Recognition of translation initiation factor IF-1 by a helical minibinder

The target is IF-1, a small protein that helps bacterial ribosomes begin translation.

Target sequence: MGKNDGIRIEGKVLEAMPNAVFKVELENGHQIEAHVSGKMRMHFIRILPGDTVVVEMSPYDLSKGRIVLRK

Starting design, a minibinder of 82 residues: PTEAERLAARRRVIGFVARLTRRARRYAARDGEDQPLAAQAHIMLTKFESALRKHEGVPLEVLEFMESQLTVLRAKFEAAEQ

Co-folded model of the target and the binder:
Amino acid sequence: MGKNDGIRIEGKVLEAMPNAVFKVELENGHQIEAHVSGKMRMHFIRILPGDTVVVEMSPYDLSKGRIVLRK
Amino acid sequence: PTEAERLAARRRVIGFVARLTRRARRYAARDGEDQPLAAQAHIMLTKFESALRKHEGVPLEVLEFMESQLTVLRAKFEAAEQ
Repeated sequence: MGKNDGIRIEGKVLEAMPNAVFKVELENGHQIEAHVSGKMRMHFIRILPGDTVVVEMSPYDLSKGRIVLRK
Repeated sequence: PTEAERLAARRRVIGFVARLTRRARRYAARDGEDQPLAAQAHIMLTKFESALRKHEGVPLEVLEFMESQLTVLRAKFEAAEQ
């Protein structure tokens, strides 16, 4: 699966967890644990509870995601 | 879930994406209004369309999840028409 094959969904950060993992609530109430993308880490983008983010997820796996944008 | 159920859900979701994509384009064309909803929709719908086109084997669970997200988006467009 390539990095650009994922689905992207907007969500709200509920809490920060260890190791730069975040719990994010999606529009339909689905909750997911998402890590920050390497690009965002390289640019020192800070993610805080309450932020709106875009999460990229595999079309085969609803349990994990990657934060690719902070709005 | 049977393969028939999965393919039926896939057809429903593809159609739903197509219809909401057309609706989002109409809202993006509205003069004099900030259209953050159309921008949000564009991000999601473009990626939903691409994922469905590139991956024929998307599991039923994911198709139903996508349908749920599309239903929320449709409700947002309906509310914006008020």

Every structure and binding outcome described here comes from computational prediction rather than measurement.

The starting design meets IF-1 with its second and third helices and the loop between them. On helix 2, Gln40 lies against target Glu10, Ile43 and Lys47 against target Arg8, and Phe48 against target Ile7 and Ile9, all on a strand. In the binder's loop, His55 and Pro59 rest on target Tyr60, which follows the target's own Pro59. From helix 3, Phe65 reaches a largely nonpolar patch of target Ile7, Ile9, Leu26, His30, Met57 and Leu62. Further along, binder Ser68, Gln69, Val72 and Lys76 line the target loop bearing Glu27 and Asn28.

Each variant is compared with its parent, the best design up to that point.

(1) Computed against the parent, P59I is strongly negative for binding. Binder Pro59 rests on target Tyr60, and with isoleucine there the binder cannot be placed reliably. Both side chains are nonpolar, so the loss may concern proline's ring shape or its restraint of the backbone.

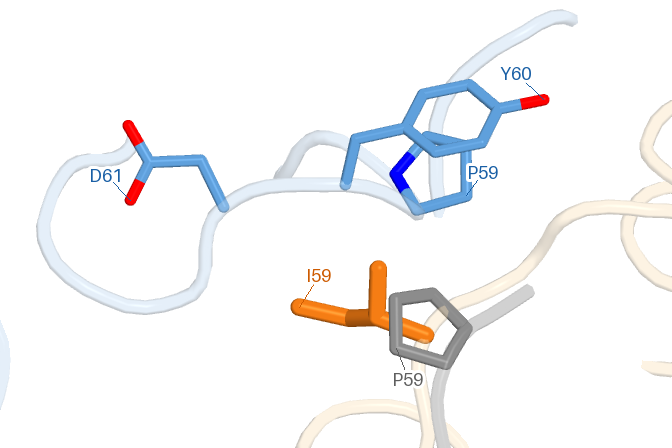
P59I beside target Pro59, Tyr60 and Asp61, with the old side chain gray, the new one orange and target residues blue. The close-ups each come from a single predicted structure, whose polar contacts are dashed; the discussion ignores those that don't recur across predictions.

(2) Our model suggests that P59S greatly hinders recognition of the target. Small, polar serine replaces the ring that meets target Tyr60, and no dependable complex emerges. Since it fares like the bulkier isoleucine, crowding alone is an unlikely explanation.

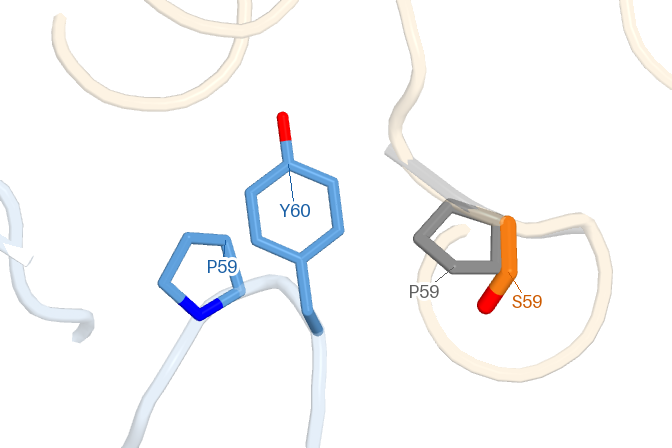
P59S beside target Pro59 and Tyr60.

(3) With K76M, the binder's predicted affinity falls sharply. Lys76 on helix 3 forms a salt bridge with target Glu27, whereas the methionine variant has no well-defined binding mode. Methionine keeps a long, flexible chain but lacks the charge, which suggests that the ion pair matters.

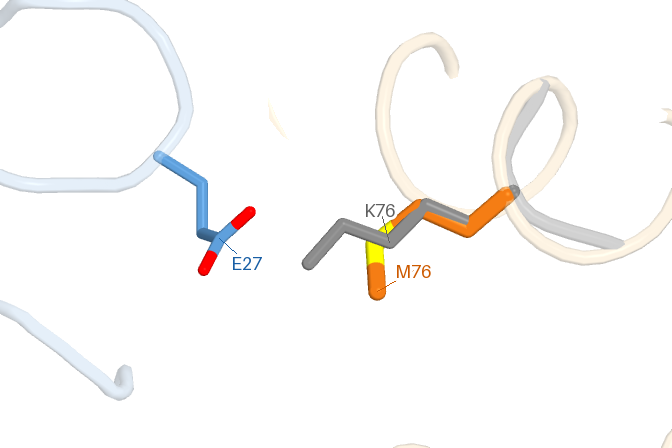
K76M near target Glu27, superimposed on the parent's pose.

(4) In the computed comparison, V58L is far worse than the parent. Val58 in the binder's loop only grazes target Pro59 and Tyr60, yet leucine leaves the binder's placement uncertain. Such light contacts do not explain so large a loss.

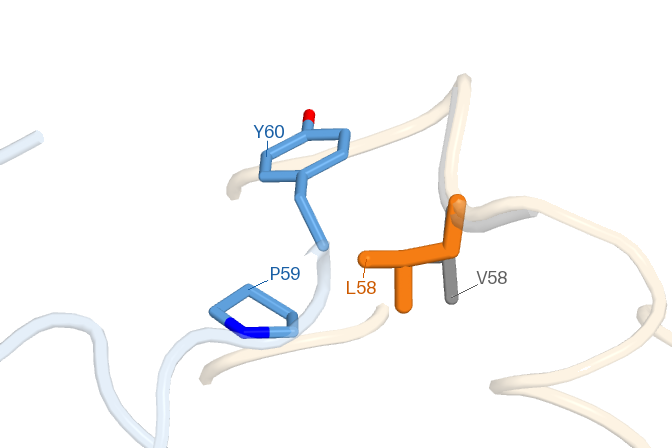
V58L near target Pro59 and Tyr60, superimposed on the parent's pose.

(5) The model suggests that H55W severely impairs recognition. Binder His55 lies against target Asp5, Pro59 and Tyr60 and hydrogen-bonds to the tyrosine. Tryptophan yields no reliable complex, perhaps because its larger ring cannot reproduce that fit and bonding geometry.

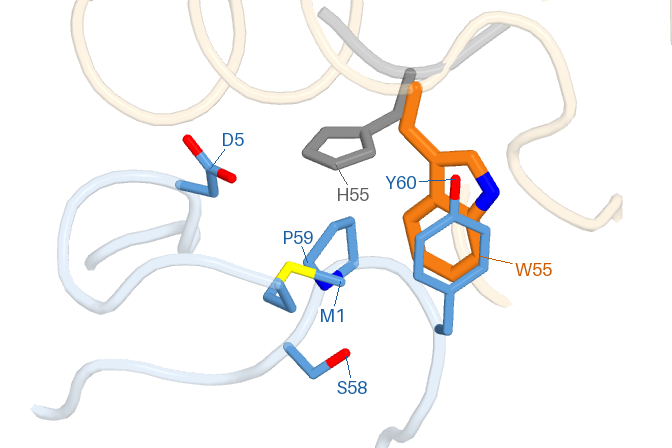
H55W near target Asp5, Pro59 and Tyr60, superimposed on the parent's pose.

(6) The binder is modified through Q40K, and its predicted affinity holds steady. On helix 2, lysine keeps glutamine's contact with target Glu10 and adds salt bridges to target Glu10 and Glu27. The cost of taking charged groups out of water may offset their attraction. The mutation is not kept.

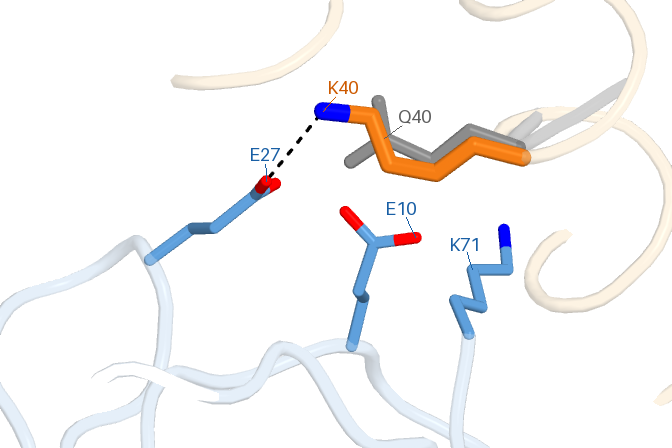
Q40K with target Glu10, Glu27 and Lys71.

(7) Computed against the parent, P59R is strongly unfavorable. A long, charged side chain replaces the ring lying on target Tyr60, and the binder finds no convincing position. Nonpolar, polar and charged replacements now share this result, pointing to a need for proline itself.

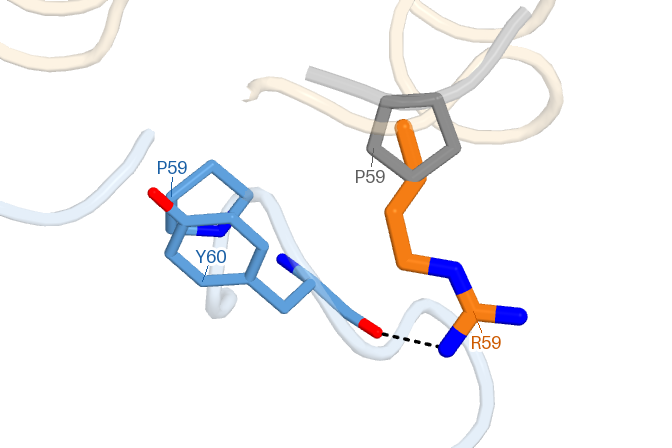
P59R beside target Pro59 and Tyr60.

(8) Our model suggests that I43V, K54R, G57N and S68F together greatly hinder recognition. In the parent, Ile43 lies on target Arg8 and Ser68 hydrogen-bonds to target Asn28, while Lys54 skims target Asn4 and Asp5, and Gly57 skims target Tyr60. The variant cannot be placed with confidence. Phenylalanine cannot supply serine's hydrogen bond, but any of the mutations could contribute.

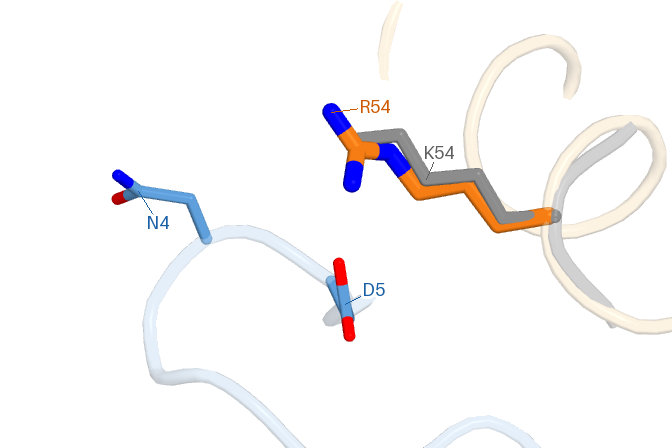
K54R near target Asn4 and Asp5, superimposed on the parent's pose.

(9) With V58N, expected affinity drops steeply. A polar amide replaces the valine at the fringe of target Pro59 and Tyr60, and the complex becomes ill defined. Asparagine and leucine both lack valine's branch next to the backbone, which may help shape the binder's loop.

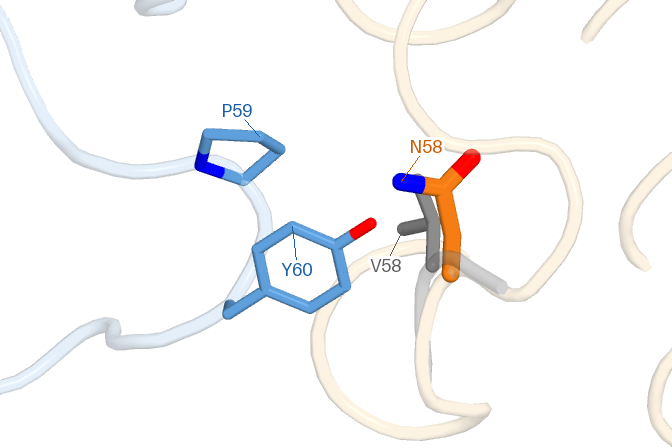
V58N near target Pro59 and Tyr60, superimposed on the parent's pose.

(10) Computed against the parent, A39E is positive for binding. Neither alanine nor glutamate at this helix 2 position makes a persistent contact with the target, so the contacts leave the gain unexplained. This variant becomes the parent.

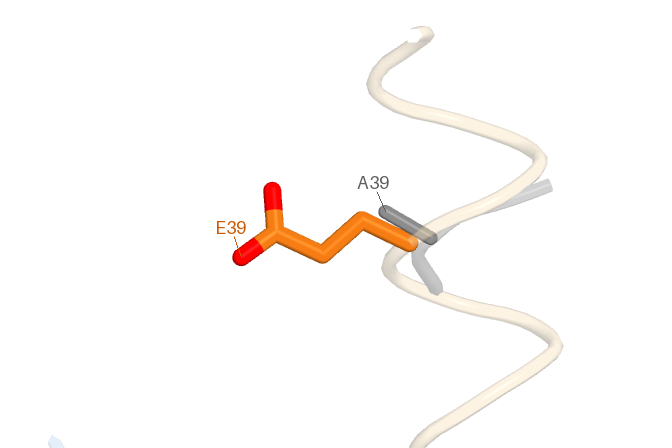
A39E, with no target residue near enough to be drawn.

(11) The model suggests that V62S, F65M, V72Y and K76Y, all on helix 3, severely weaken recognition. The parent's Val62 covers target Pro59, Tyr60 and Leu62, its Phe65 fills the nonpolar patch, its Val72 meets target Glu27 and Asn28, and its Lys76 pairs with that glutamate. No trustworthy arrangement remains. Lost nonpolar packing and lost charge are both plausible causes, the latter in keeping with K76M.

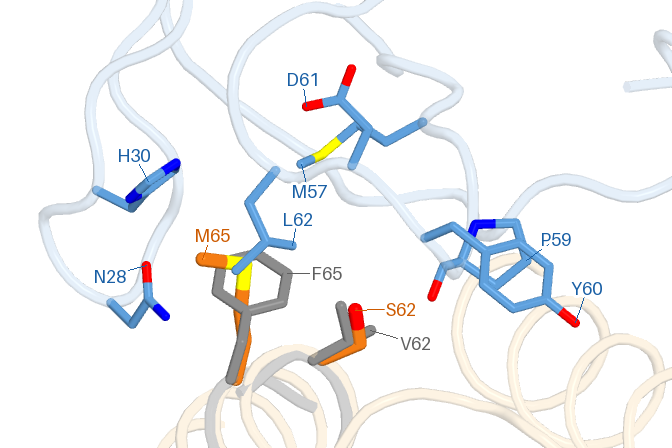
F65M and V62S near target His30, Met57, Pro59, Tyr60 and Leu62, superimposed on the parent's pose.

(12) The binder is modified through K47S, and its predicted affinity rises. Lys47 on helix 2 hydrogen-bonds to the backbone of target Asn4 but brings a positive charge close to target Arg8. Serine keeps the contacts with target Ile7 and Arg8 and bonds to the arginine's backbone instead. Relief of repulsion and a snugger fit to the strand probably help. Elsewhere, binder Glu39 gains a salt bridge with target Lys71 and binder Met44 reaches target Ile9, while binder Glu61 draws back from target Leu62. K47S is carried forward with A39E.

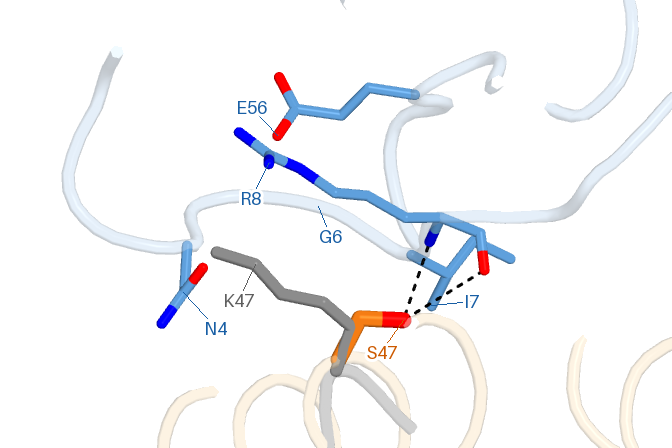
K47S with target Asn4, Ile7 and Arg8.

(13) Computed against this parent, I43Q, A51K, K54Q and E61R are strongly negative for binding. Binder Gln43 retains isoleucine's contacts with target Arg8 and Val54, though it is more polar. Where binder Ala51 only brushes target Ile7 and Pro59, lysine presses on both and on target Asp5 and Gly6, bonding to the aspartate's backbone. Binder positions 54 and 61 stay marginal. However, binder Glu39 loses its salt bridge, and binder His55 its packing against target Pro59 and Tyr60. The new contacts may come at the expense of more useful ones.

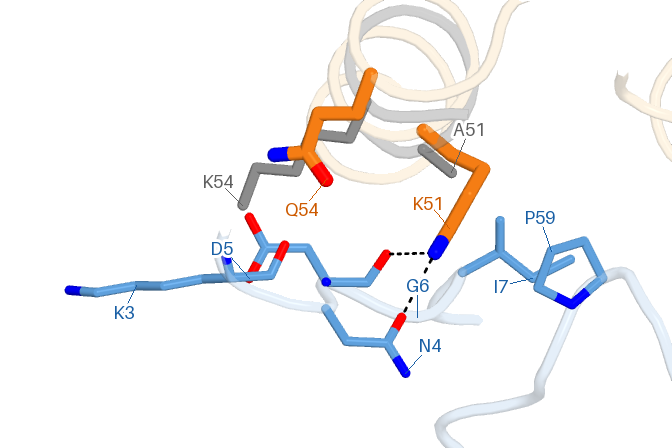
A51K and K54Q with target Lys3, Asn4, Asp5, Gly6, Ile7 and Pro59.

(14) Our model suggests that G57S has little effect on recognition. Serine, like glycine, scarcely reaches target Tyr60 from the binder's loop. A salt bridge appears between binder Lys54 and target Asp5 without evident benefit, and the parent stands.

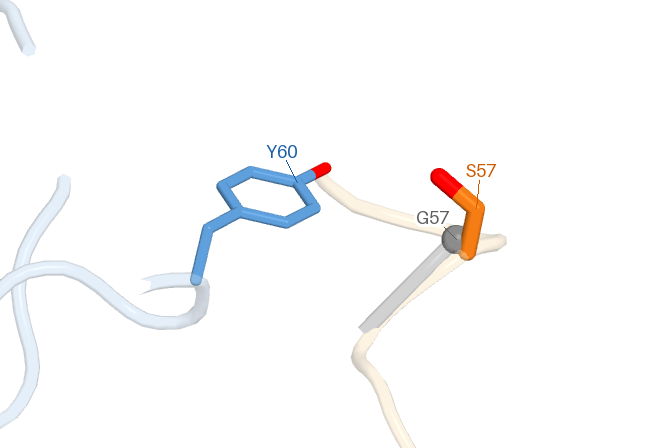
G57S beside target Tyr60.

(15) With E39D, S47Q, K54N and Q69W, predicted affinity falls sharply. The binder's shorter Asp39 loses the bridge to target Lys71, and its Asn54 gives up a faint contact with target Asn4, while its Gln47 preserves serine's contacts. Binder Trp69 still touches target Asn28 but lacks glutamine's hydrogen bond to it and contact with target Ile9. Binder Gln40, Ile43 and Phe48 also part from target Glu10, Val54 and Ile9, respectively. Despite new contacts from binder Ala51, His55 and Phe65, the pattern suggests a shifted fit, with no single mutation shown to be responsible.

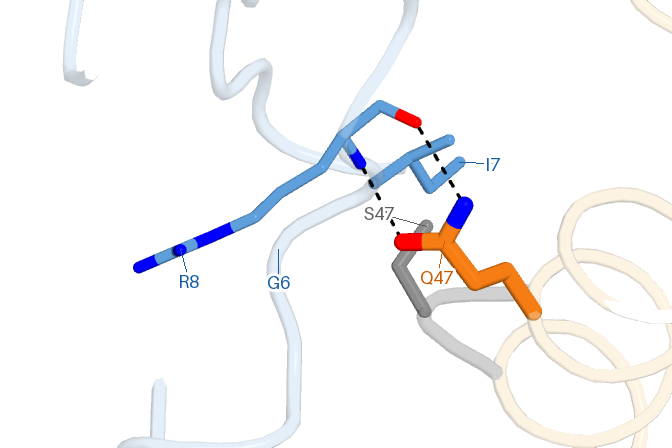
S47Q with target Gly6, Ile7 and Arg8.

(16) In the computed comparison, Q40E, V62A, Q69L and E78I together improve binding. Binder Leu69 gives up glutamine's hydrogen bond to target Asn28 but still lies against that residue and target Ile9, a natural partner for a nonpolar side chain. Binder Ala62 keeps valine's contacts with target Pro59 and Leu62 but not Tyr60. Binder Glu40 stays on target Glu10, loses a hydrogen bond to target Glu27 and faces the like charges of both. Binder position 78 has no lasting target contact before or after. Elsewhere, binder Lys54, Val58 and Glu61 engage target Asp5, Pro59 and Leu62, respectively, while binder Met44 leaves target Ile9 and binder His55 leaves target Pro59. Better nonpolar packing may outweigh the repulsion, but credit belongs to the whole set, which passes into the new parent.

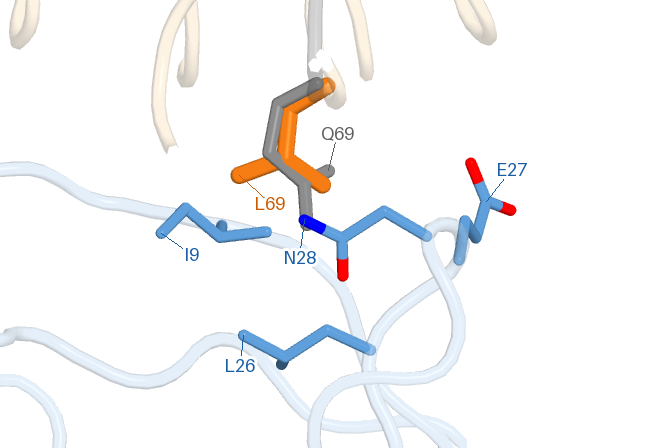
Q69L with target Ile9, Leu26, Glu27 and Asn28.

(17) The model suggests that S47Y, H55L, S68N and V72H greatly hinder recognition. They replace the serines that bond to the target's Arg8 backbone and Asn28, the histidine on target Tyr60, and the valine on target Glu27 and Asn28. No reliable binding mode results. Larger side chains may crowd these close approaches, though their effects cannot be separated.

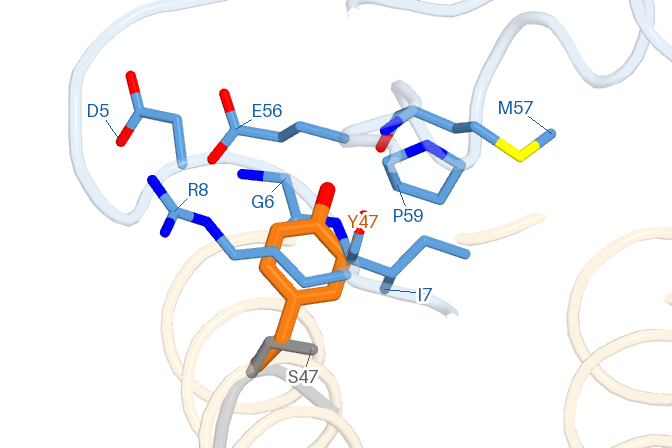
S47Y near target Gly6, Ile7 and Arg8, superimposed on the parent's pose.

(18) The binder is modified through K54Q, and its expected affinity is about unchanged. At the end of helix 2, lysine's salt bridge with target Asp5 gives way to simple contact by glutamine. This ion pair appears to contribute little, and the parent is retained.

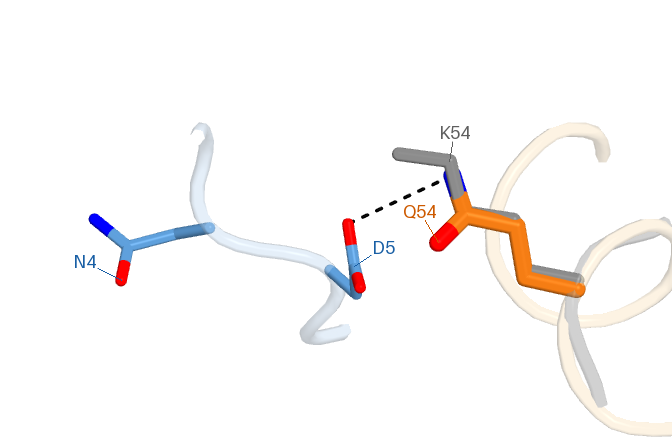
K54Q with target Asn4 and Asp5.

The best design overall is variant 16, which carries A39E, Q40E, K47S, V62A, Q69L and E78I. Its interface is modelled with confidence, and it is predicted to bind far better than the starting design.

Final sequence: PTEAERLAARRRVIGFVARLTRRARRYAARDGEDQPLAEEAHIMLTSFESALRKHEGVPLEALEFMESLLTVLRAKFIAAEQ

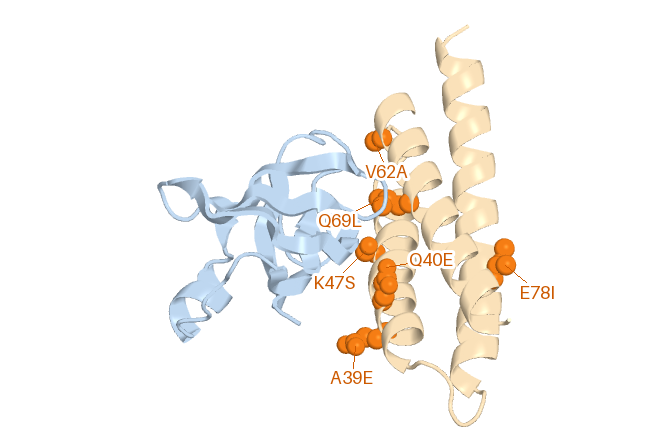
The final complex, with the target pale blue, the binder pale orange and side chains that differ from the start as orange spheres.

The predictions favor a binder that covers target Ile7, Ile9 and their neighbors with nonpolar side chains. In the best design these are Phe48, Phe65, Met66 and Leu69, flanked by Ile43 and Ala62, although none is tested alone. Around this center, the favored binder has serine at 47 bonded to the target strand's backbone, glutamate at 39 within reach of target Lys71, and a positive charge at 76 opposite target Glu27. It keeps the compact Ser68 and Val72 beside target Asn28, and His55, Val58 and Pro59 in the loop facing target Pro59 and Tyr60.

The predictions argue against replacing those binder loop residues, neutralizing binder Lys76, or placing lysine at binder position 47 beside target Arg8. Aromatic rings at binder positions 47, 68, 69 and 72 are also suspect, though seen only in combinations. Salt bridges are not equally useful: those from binder positions 40 and 54 bring no clear predicted gain.